User: The target's sequence is MPDTHPAFKRVSGLEGIAIAGRFGAAGNQAVCISVCPPRDVVFITALNGQTGNLKKQLKKHCGADLPGPGRSSSGKSCTVHWAGPNQWYVVGTCDLTGKLAGIASQVDQSHGRITIVVSGENARHVLAKGTPVDLHPDVFRARHCALTEMAHISVHLAKTADNEFEISLYRGFAESFWEWLCEMSQEFGYQVK

The starting binder, a 63-residue minibinder, is GIEEILKTVEKFVKEKKYEELFEYLKKYKNYKGKQELMMRSKKIQRKNKVTQESIQFILKPLV

The predicted pose of the binder on its target:
């Protein structure tokens, strides 16, 4: 029987696994975990000597500054995250089609990556168990990000608000990461939304 | 014990000998207390204003 579904939809890779509810220890439940709804994600790599031109194009078409190492910048309807030397993610709505020829490559990663949101007073304590990044609020603030490993999985970690983190990873690792995240959250108690 | 390891960590951090500290910490990659070592090492490095890039390099053996 052929599948007649009219369109392909983005899927998180956690359908049937990320079940809403309250879990873990009966404490204050100061960890909240959710799967971010699908968003456009473009991975950008600047060509040699072209970061100045990339900066101009991002400002012109997205309203975003080109962030330096470990930083994120907001655009009109998108966020730009530093993602390594000469590399950035553009997340959200920003049409750069045909605007970066000779300046930077663009790779659509909207289908290949998921983003998990972890928030609450104990969020940083959970995440710190898996990464060498220092998440203490004195040194890791909103609009800070890091390319790191977490539980032996390569992730992009961004702090989006005072007690809120986004963790972006290849969807093929989503189940393993989810299992680790839930295990590390047990001692605090946590909610899945 | 962990206190002796942390004294060595602090010495290397204050002397800014980050490659030597990385090599030293390789010896503890299978140490059963490595999560506590990593957490307490981060505090030492933060107090001495070590950058995130350097912290990640130094602590890579413990992750």
């Amino acid at each position: 029987m052929p599948d007649t579904h009219p369109a392909f939809k983005r899927v998180s890779g956690l359908e049937g696994i990320a079940i809403a509810g309250r879990f873990g220890a009966a404490g204050n439940q100061a960890v909240c975990i959710s799967v971010c709804p699908p968003r456009d994600v473009v991975f950008i790599t600047a060509l040699n000597g072209q970061t100045g031109n990339l900066k101009k194009q991002l400002k012109k078409h997205c309203g975003a500054d080109l962030p330096g190492p470990g930083r994120s910048s907001s655009g009109k309807s998108c966020t730009v995250h530093w993602a390594g030397p000469n590399q950035w993610y553009v997340v959200g709505t920003c049409d750069l089609t045909g605007k970066l020829a000779g300046i930077a490559s663009q790779v659509d990663q909207s289908h290949g990556r998921i983003t998990i949101v972890v928030s609450g007073e104990n969020a940083r304590h959970v995440l710190a168990k898996g990464t060498p990044v220092d998440l203490h609020p004195d040194v890791f603030r909103a609009r800070h990000c890091a390319l790191t490993e977490m539980a032996h999985i390569s992730v992009h970690l961004a702090k989006t608000a005072d007690n809120e983190f986004e963790i972006s990873l290849y969807r093929g690792f989503a189940e393993s990461f989810w299992e680790w995240l839930c295990e590390m959250s047990q001692e605090f108690g946590y909610q899945v939304k | 014990g962990i206190e002796e390891i942390l004294k060595t960590v602090e010495k290397f951090v204050k002397e800014k000998k980050y490659e030597e500290l990385f090599e030293y910490l390789k010896k503890y990659k299978n140490y059963k207390g490595k999560q506590e070592l990593m957490m307490r090492s981060k505090k030492i490095q933060r107090k001495n204003k070590v950058t995130q890039e350097s912290i990640q390099f130094i602590l890579k053996p413990l992750v």

Where do they meet?

Model: The target is sarcosine oxidase subunit gamma from a Hyphomicrobiales bacterium. The binder sets its third and fourth helices against the target's Pro132 to Val139 loop and nearby Thr148. All structures and binding effects here are predicted, not measured. Each variant is built on, and compared with, the best design so far, called the reference.

User: The binder's Gln52 hydrogen-bonds to the backbone of target Asp134. Is binding impaired by Gln52 to Pro?

Model: Yes, severely, by prediction, and no reliable pose emerges. Proline cannot donate that bond and probably distorts helix 4.

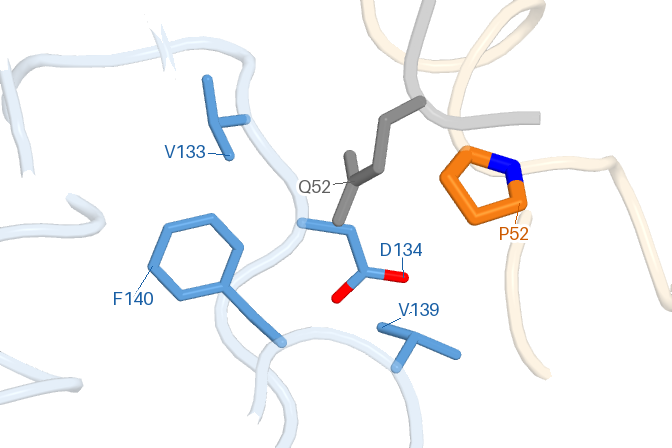
Gln52 to Pro near Asp134, with the old side chain gray, the new one orange and target residues blue. Here and below, any dashes link polar atoms that lie close in one sampled model; the text goes by what most predictions agree on, which may be fewer bonds.

User: Binder Gln56 rests on target Pro132 and Val133 and hydrogen-bonds to Thr148. True or false: Gln56 to Gly weakens predicted binding.

Model: True, greatly, and the placement becomes uncertain. Glycine has no side chain to supply those contacts.

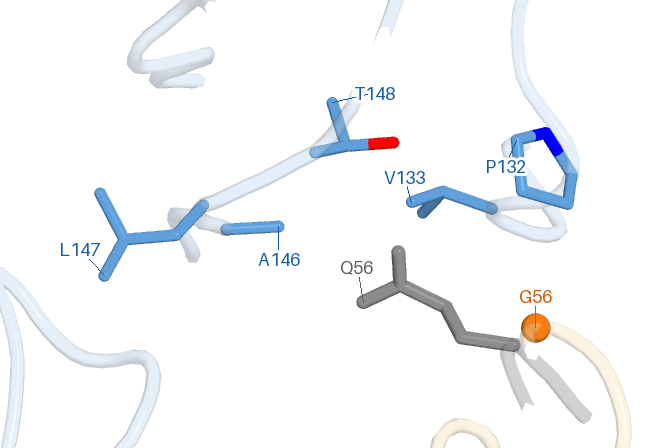
Gln56 to Gly near Pro132, Val133 and Thr148.

User: On helix 3, Lys42 hydrogen-bonds to the target backbone at Thr131 and Val133. Arg46 salt-bridges Asp134 and lies against His136 and Val139. Would Lys42 to Trp with Arg46 to Leu bind better or worse?

Model: Far worse, in the model. The pose shifts, with Trp42 against Pro132, Val133 and Thr148, and Leu46 grazing Pro132 and Asp134. Hydrophobic contact apparently cannot replace the lost polar bonds.

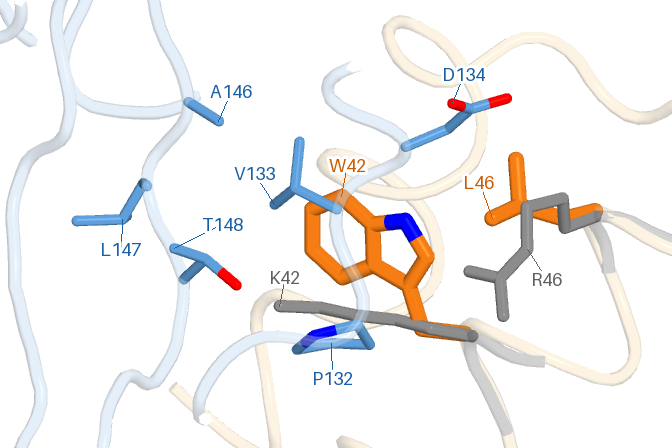
Lys42 to Trp and Arg46 to Leu near Pro132 and Asp134, with the old binder laid onto the new pose.

User: Met38, also on helix 3, brushes target Ala128, Lys129, Thr131 and Pro132. Is binding impaired by Met38 to Arg?

Model: Yes, the predicted loss is large, with no dependable pose. Arginine's broad tip may not fit there.

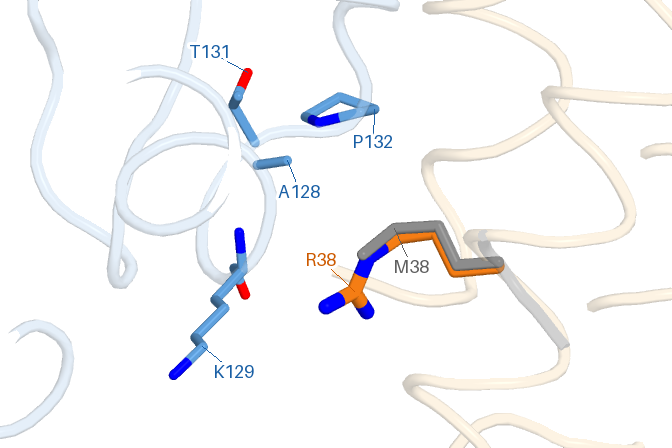
Met38 to Arg, overlaid on the earlier pose near Ala128 and Lys129.

User: Back to Gln56, the partner of Thr148. True or false: Gln56 to Phe weakens predicted binding.

Model: True, by a wide margin, and the docking is unresolved. Since glycine and phenylalanine both fail, the hydrogen bond probably matters.

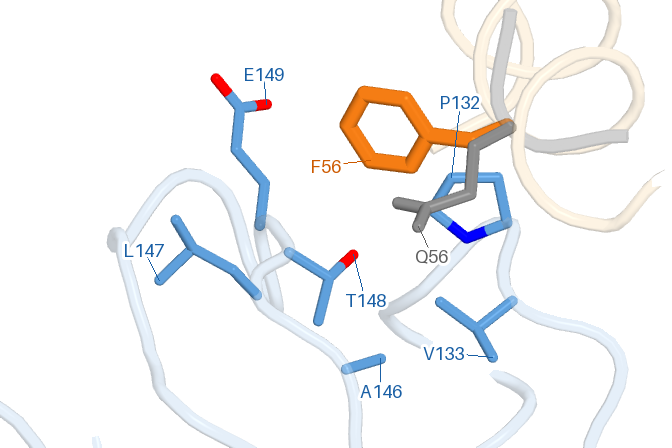
Gln56 to Phe near Pro132, Val133 and Thr148.

User: Would Arg46 to Asn, at the salt bridge to Asp134, bind better or worse?

Model: Much worse, the prediction says, with no settled pose. Asparagine likely lacks both the charge and the reach.

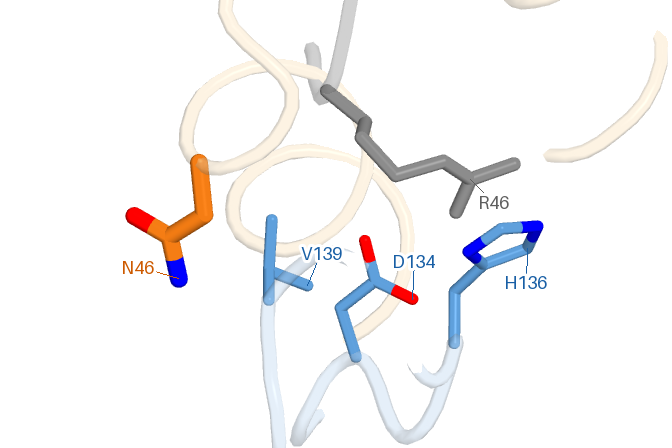
Arg46 to Asn, overlaid on the earlier pose near Asp134, His136 and Val139.

User: Neither Asn30, in a binder loop, nor Met39, on helix 3, steadily contacts the target. Is binding impaired by Asn30 to Glu with Met39 to Glu?

Model: Not at all; predicted binding is enhanced, and this becomes the reference. Glu30 makes no lasting contact and Glu39 only skims Ala128, so contacts don't explain the gain.

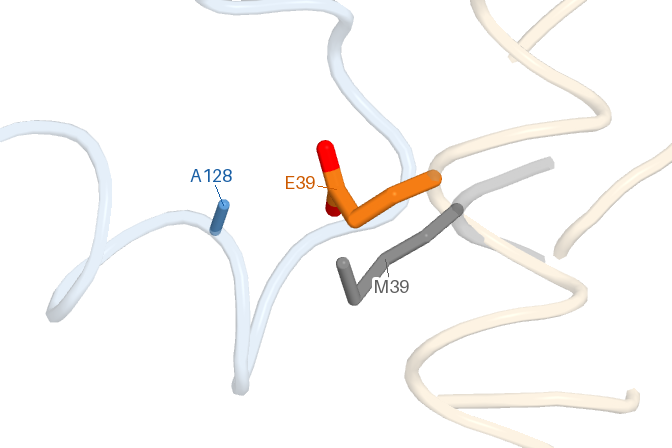
Met39 to Glu near Ala128.

User: Ile55, on helix 4, lightly touches target Pro132 and Asp134. True or false: Ile55 to Val weakens predicted binding.

Model: False; it improves, and Val55 is carried forward. The light contacts are unchanged, but a smaller side chain may let its neighbors seat better.

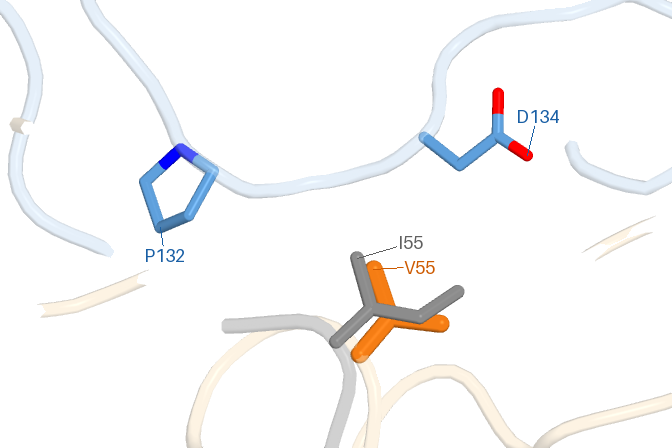
Ile55 to Val near Pro132 and Asp134.

User: Met38 now grazes Ala128, Thr131 and Pro132, while Arg46 pairs with Asp134. Would Met38 to His with Arg46 to Lys bind better or worse?

Model: Far worse, as modelled, with no trustworthy pose. Lysine keeps the charge but may miss arginine's geometry, though His38 could equally be responsible.

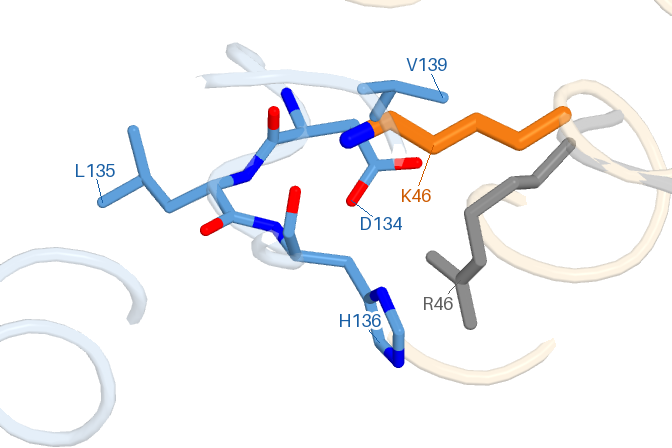
Arg46 to Lys, overlaid on the earlier pose near Asp134, His136 and Val139.

User: Lys42 bonds to the target backbone, and the binder's terminal Val63 sits against Thr131 and Pro132. Is binding impaired by Lys42 to Ile with Val63 to Leu?

Model: Yes, heavily, by prediction, leaving the pose uncertain. Losing lysine's hydrogen bonds is a plausible cause, but Leu63 is not tested alone.

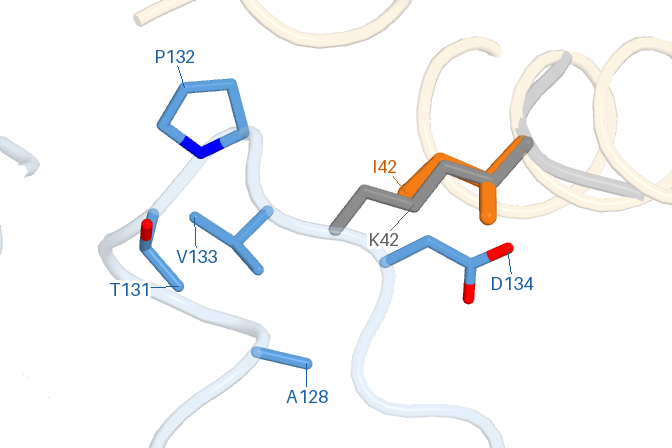
Lys42 to Ile, overlaid on the earlier pose near Thr131 and Val133.

User: Ser54, on helix 4, has no consistent target contact. True or false: Ser54 to Thr weakens predicted binding.

Model: False; it is about the same, so Ser54 stays. Threonine also remains clear of the target, which probably makes its extra methyl unimportant.

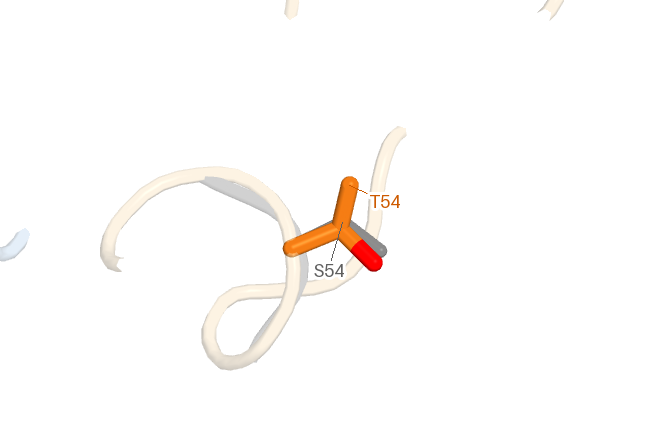
Ser54 to Thr, with no target residue close enough to draw.

User: Met38 skims Ala128, Thr131 and Pro132, and Gln52 bonds to Asp134. Would Met38 to Phe with Gln52 to Arg bind better or worse?

Model: Much worse, in the prediction, and no credible pose results. Either larger side chain might crowd the interface.

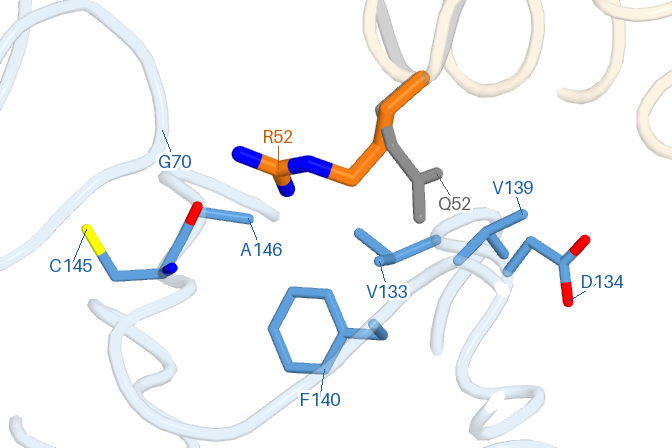
Gln52 to Arg, overlaid on the earlier pose near Asp134, Val139 and Phe140.

User: Is binding impaired by Gln52 to Ser, at that same backbone bond to Asp134?

Model: Yes, predicted binding falls, though less than with proline. Ser52 loses steady contact, presumably being too short, and a new contact between Val63 and target Gly130 doesn't compensate.

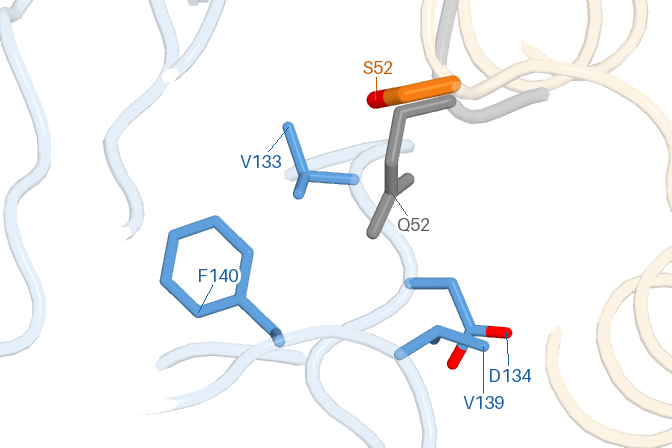
Gln52 to Ser near Val133 and Asp134.

User: Lys42 and Gln52 both hydrogen-bond to the target loop's backbone. True or false: Lys42 to Val with Gln52 to Tyr weakens predicted binding.

Model: True, sharply, and the binder has no clear placement. Valine cannot make lysine's bonds and tyrosine is a poor mimic of glutamine, so either could be the cause.

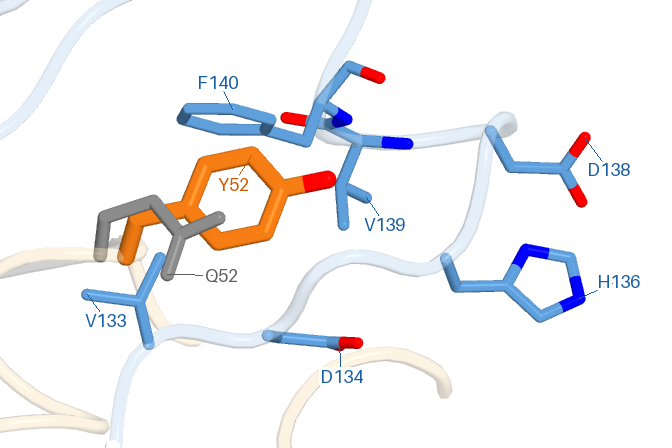
Gln52 to Tyr, overlaid on the earlier pose near Asp134 and Val139.

User: Gln35, on helix 3, leans on target Lys129. Would Gln35 to Leu bind better or worse?

Model: Far worse, as computed, with no reliable docking. That modest contact hardly explains so large a loss, though the spot may need a polar group.

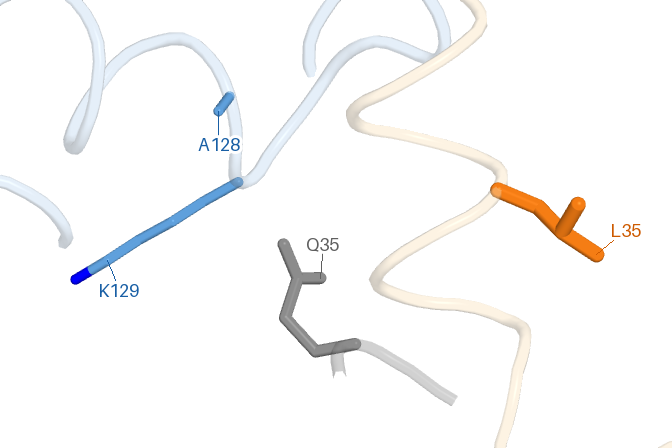
Gln35 to Leu, overlaid on the earlier pose near Ala128 and Lys129.

User: Val55 brushes Pro132 and Asp134. Is binding impaired by Val55 to Leu?

Model: Yes, the model has it binding less well, although Leu55 presses more fully against Asp134. Valine beats both isoleucine and leucine, suggesting that room is limited.

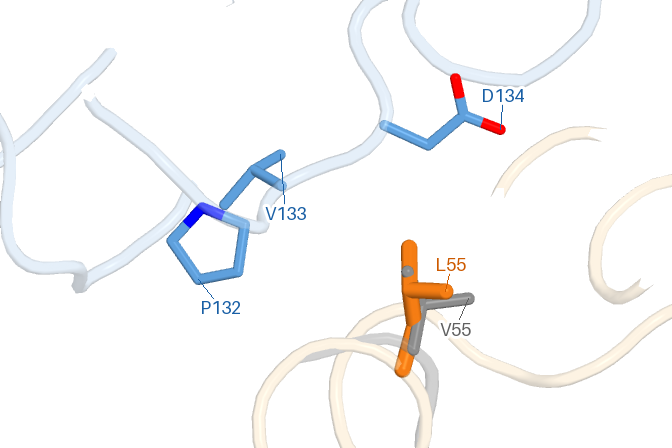
Val55 to Leu near Pro132 and Asp134.

User: Met38 lightly contacts Ala128, Thr131 and Pro132, while Gln45, on the same helix, has no steady partner. True or false: Met38 to Lys with Gln45 to Leu weakens predicted binding.

Model: False; it improves, and both enter the reference. Lys38 hydrogen-bonds to the backbone of Ala128 and Lys129, while Leu45 makes no lasting contact. Gln35 trades its packing against Lys129 for a backbone hydrogen bond, and Val63 gains Gly130. Lysine's slim, charged tip may suit the carbonyls at the end of this target helix where arginine's does not, but Leu45 could also contribute.

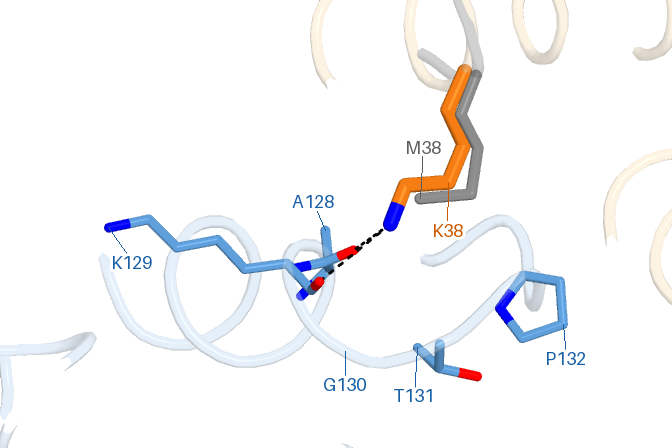
Met38 to Lys near Ala128 and Lys129.

User: Glu39 grazes Ala128, and Lys42 bonds to Thr131 and Val133. Would Glu39 to Leu with Lys42 to Phe bind better or worse?

Model: Much worse, by prediction, with no convincing pose. Every variant lacking Lys42 fares badly, which points to its hydrogen bonds, although each carries a second substitution.

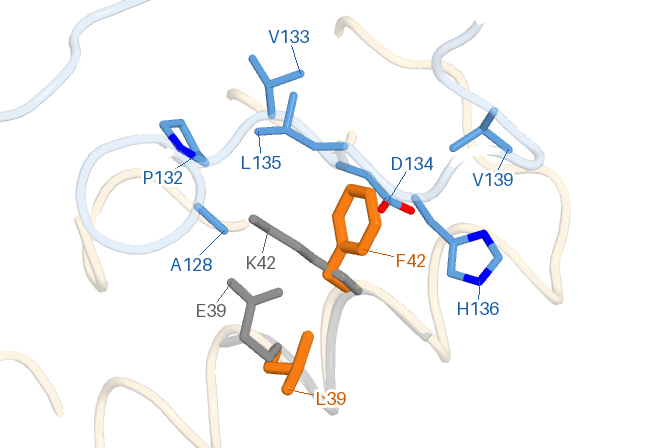
Lys42 to Phe and Glu39 to Leu, overlaid on the earlier pose near Ala128, Pro132 and Val133.

User: Which design is best overall?

Model: The one combining Asn30 to Glu, Met38 to Lys, Met39 to Glu, Gln45 to Leu and Ile55 to Val. It has a confidently modelled interface and is predicted to bind far better than the start. Its sequence is GIEEILKTVEKFVKEKKYEELFEYLKKYKEYKGKQELKERSKKILRKNKVTQESVQFILKPLV

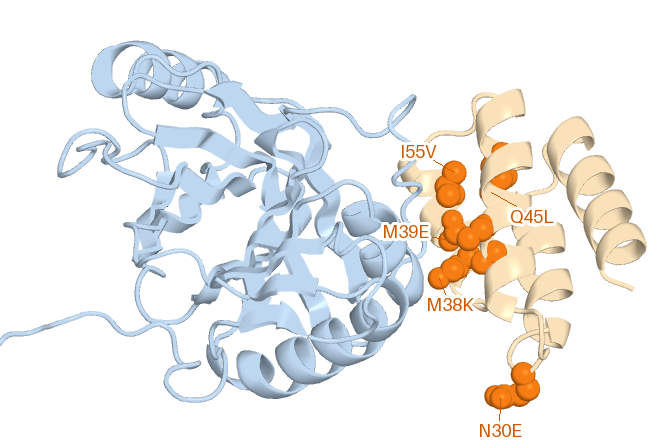
The final complex, with the target pale blue, the binder pale orange and the substituted side chains as orange spheres.

User: What does this target want from a binder?

Model: The predictions favor long polar side chains that reach its exposed backbone. On the binder, Gln35 and Lys38 bond around target Ala128 and Lys129, Lys42 to Thr131 and Val133, and Gln52 to Asp134. Gln56 bonds to Thr148 and, in the final design, the Leu147 backbone. Arg46 supplies the salt bridge to Asp134, and Val63 covers Gly130 to Pro132. Position 55 does best with compact valine.

The predictions disfavor shortening those polar side chains or swapping them for hydrophobic or aromatic ones, as well as proline at 52, leucine at 55 and arginine at 38.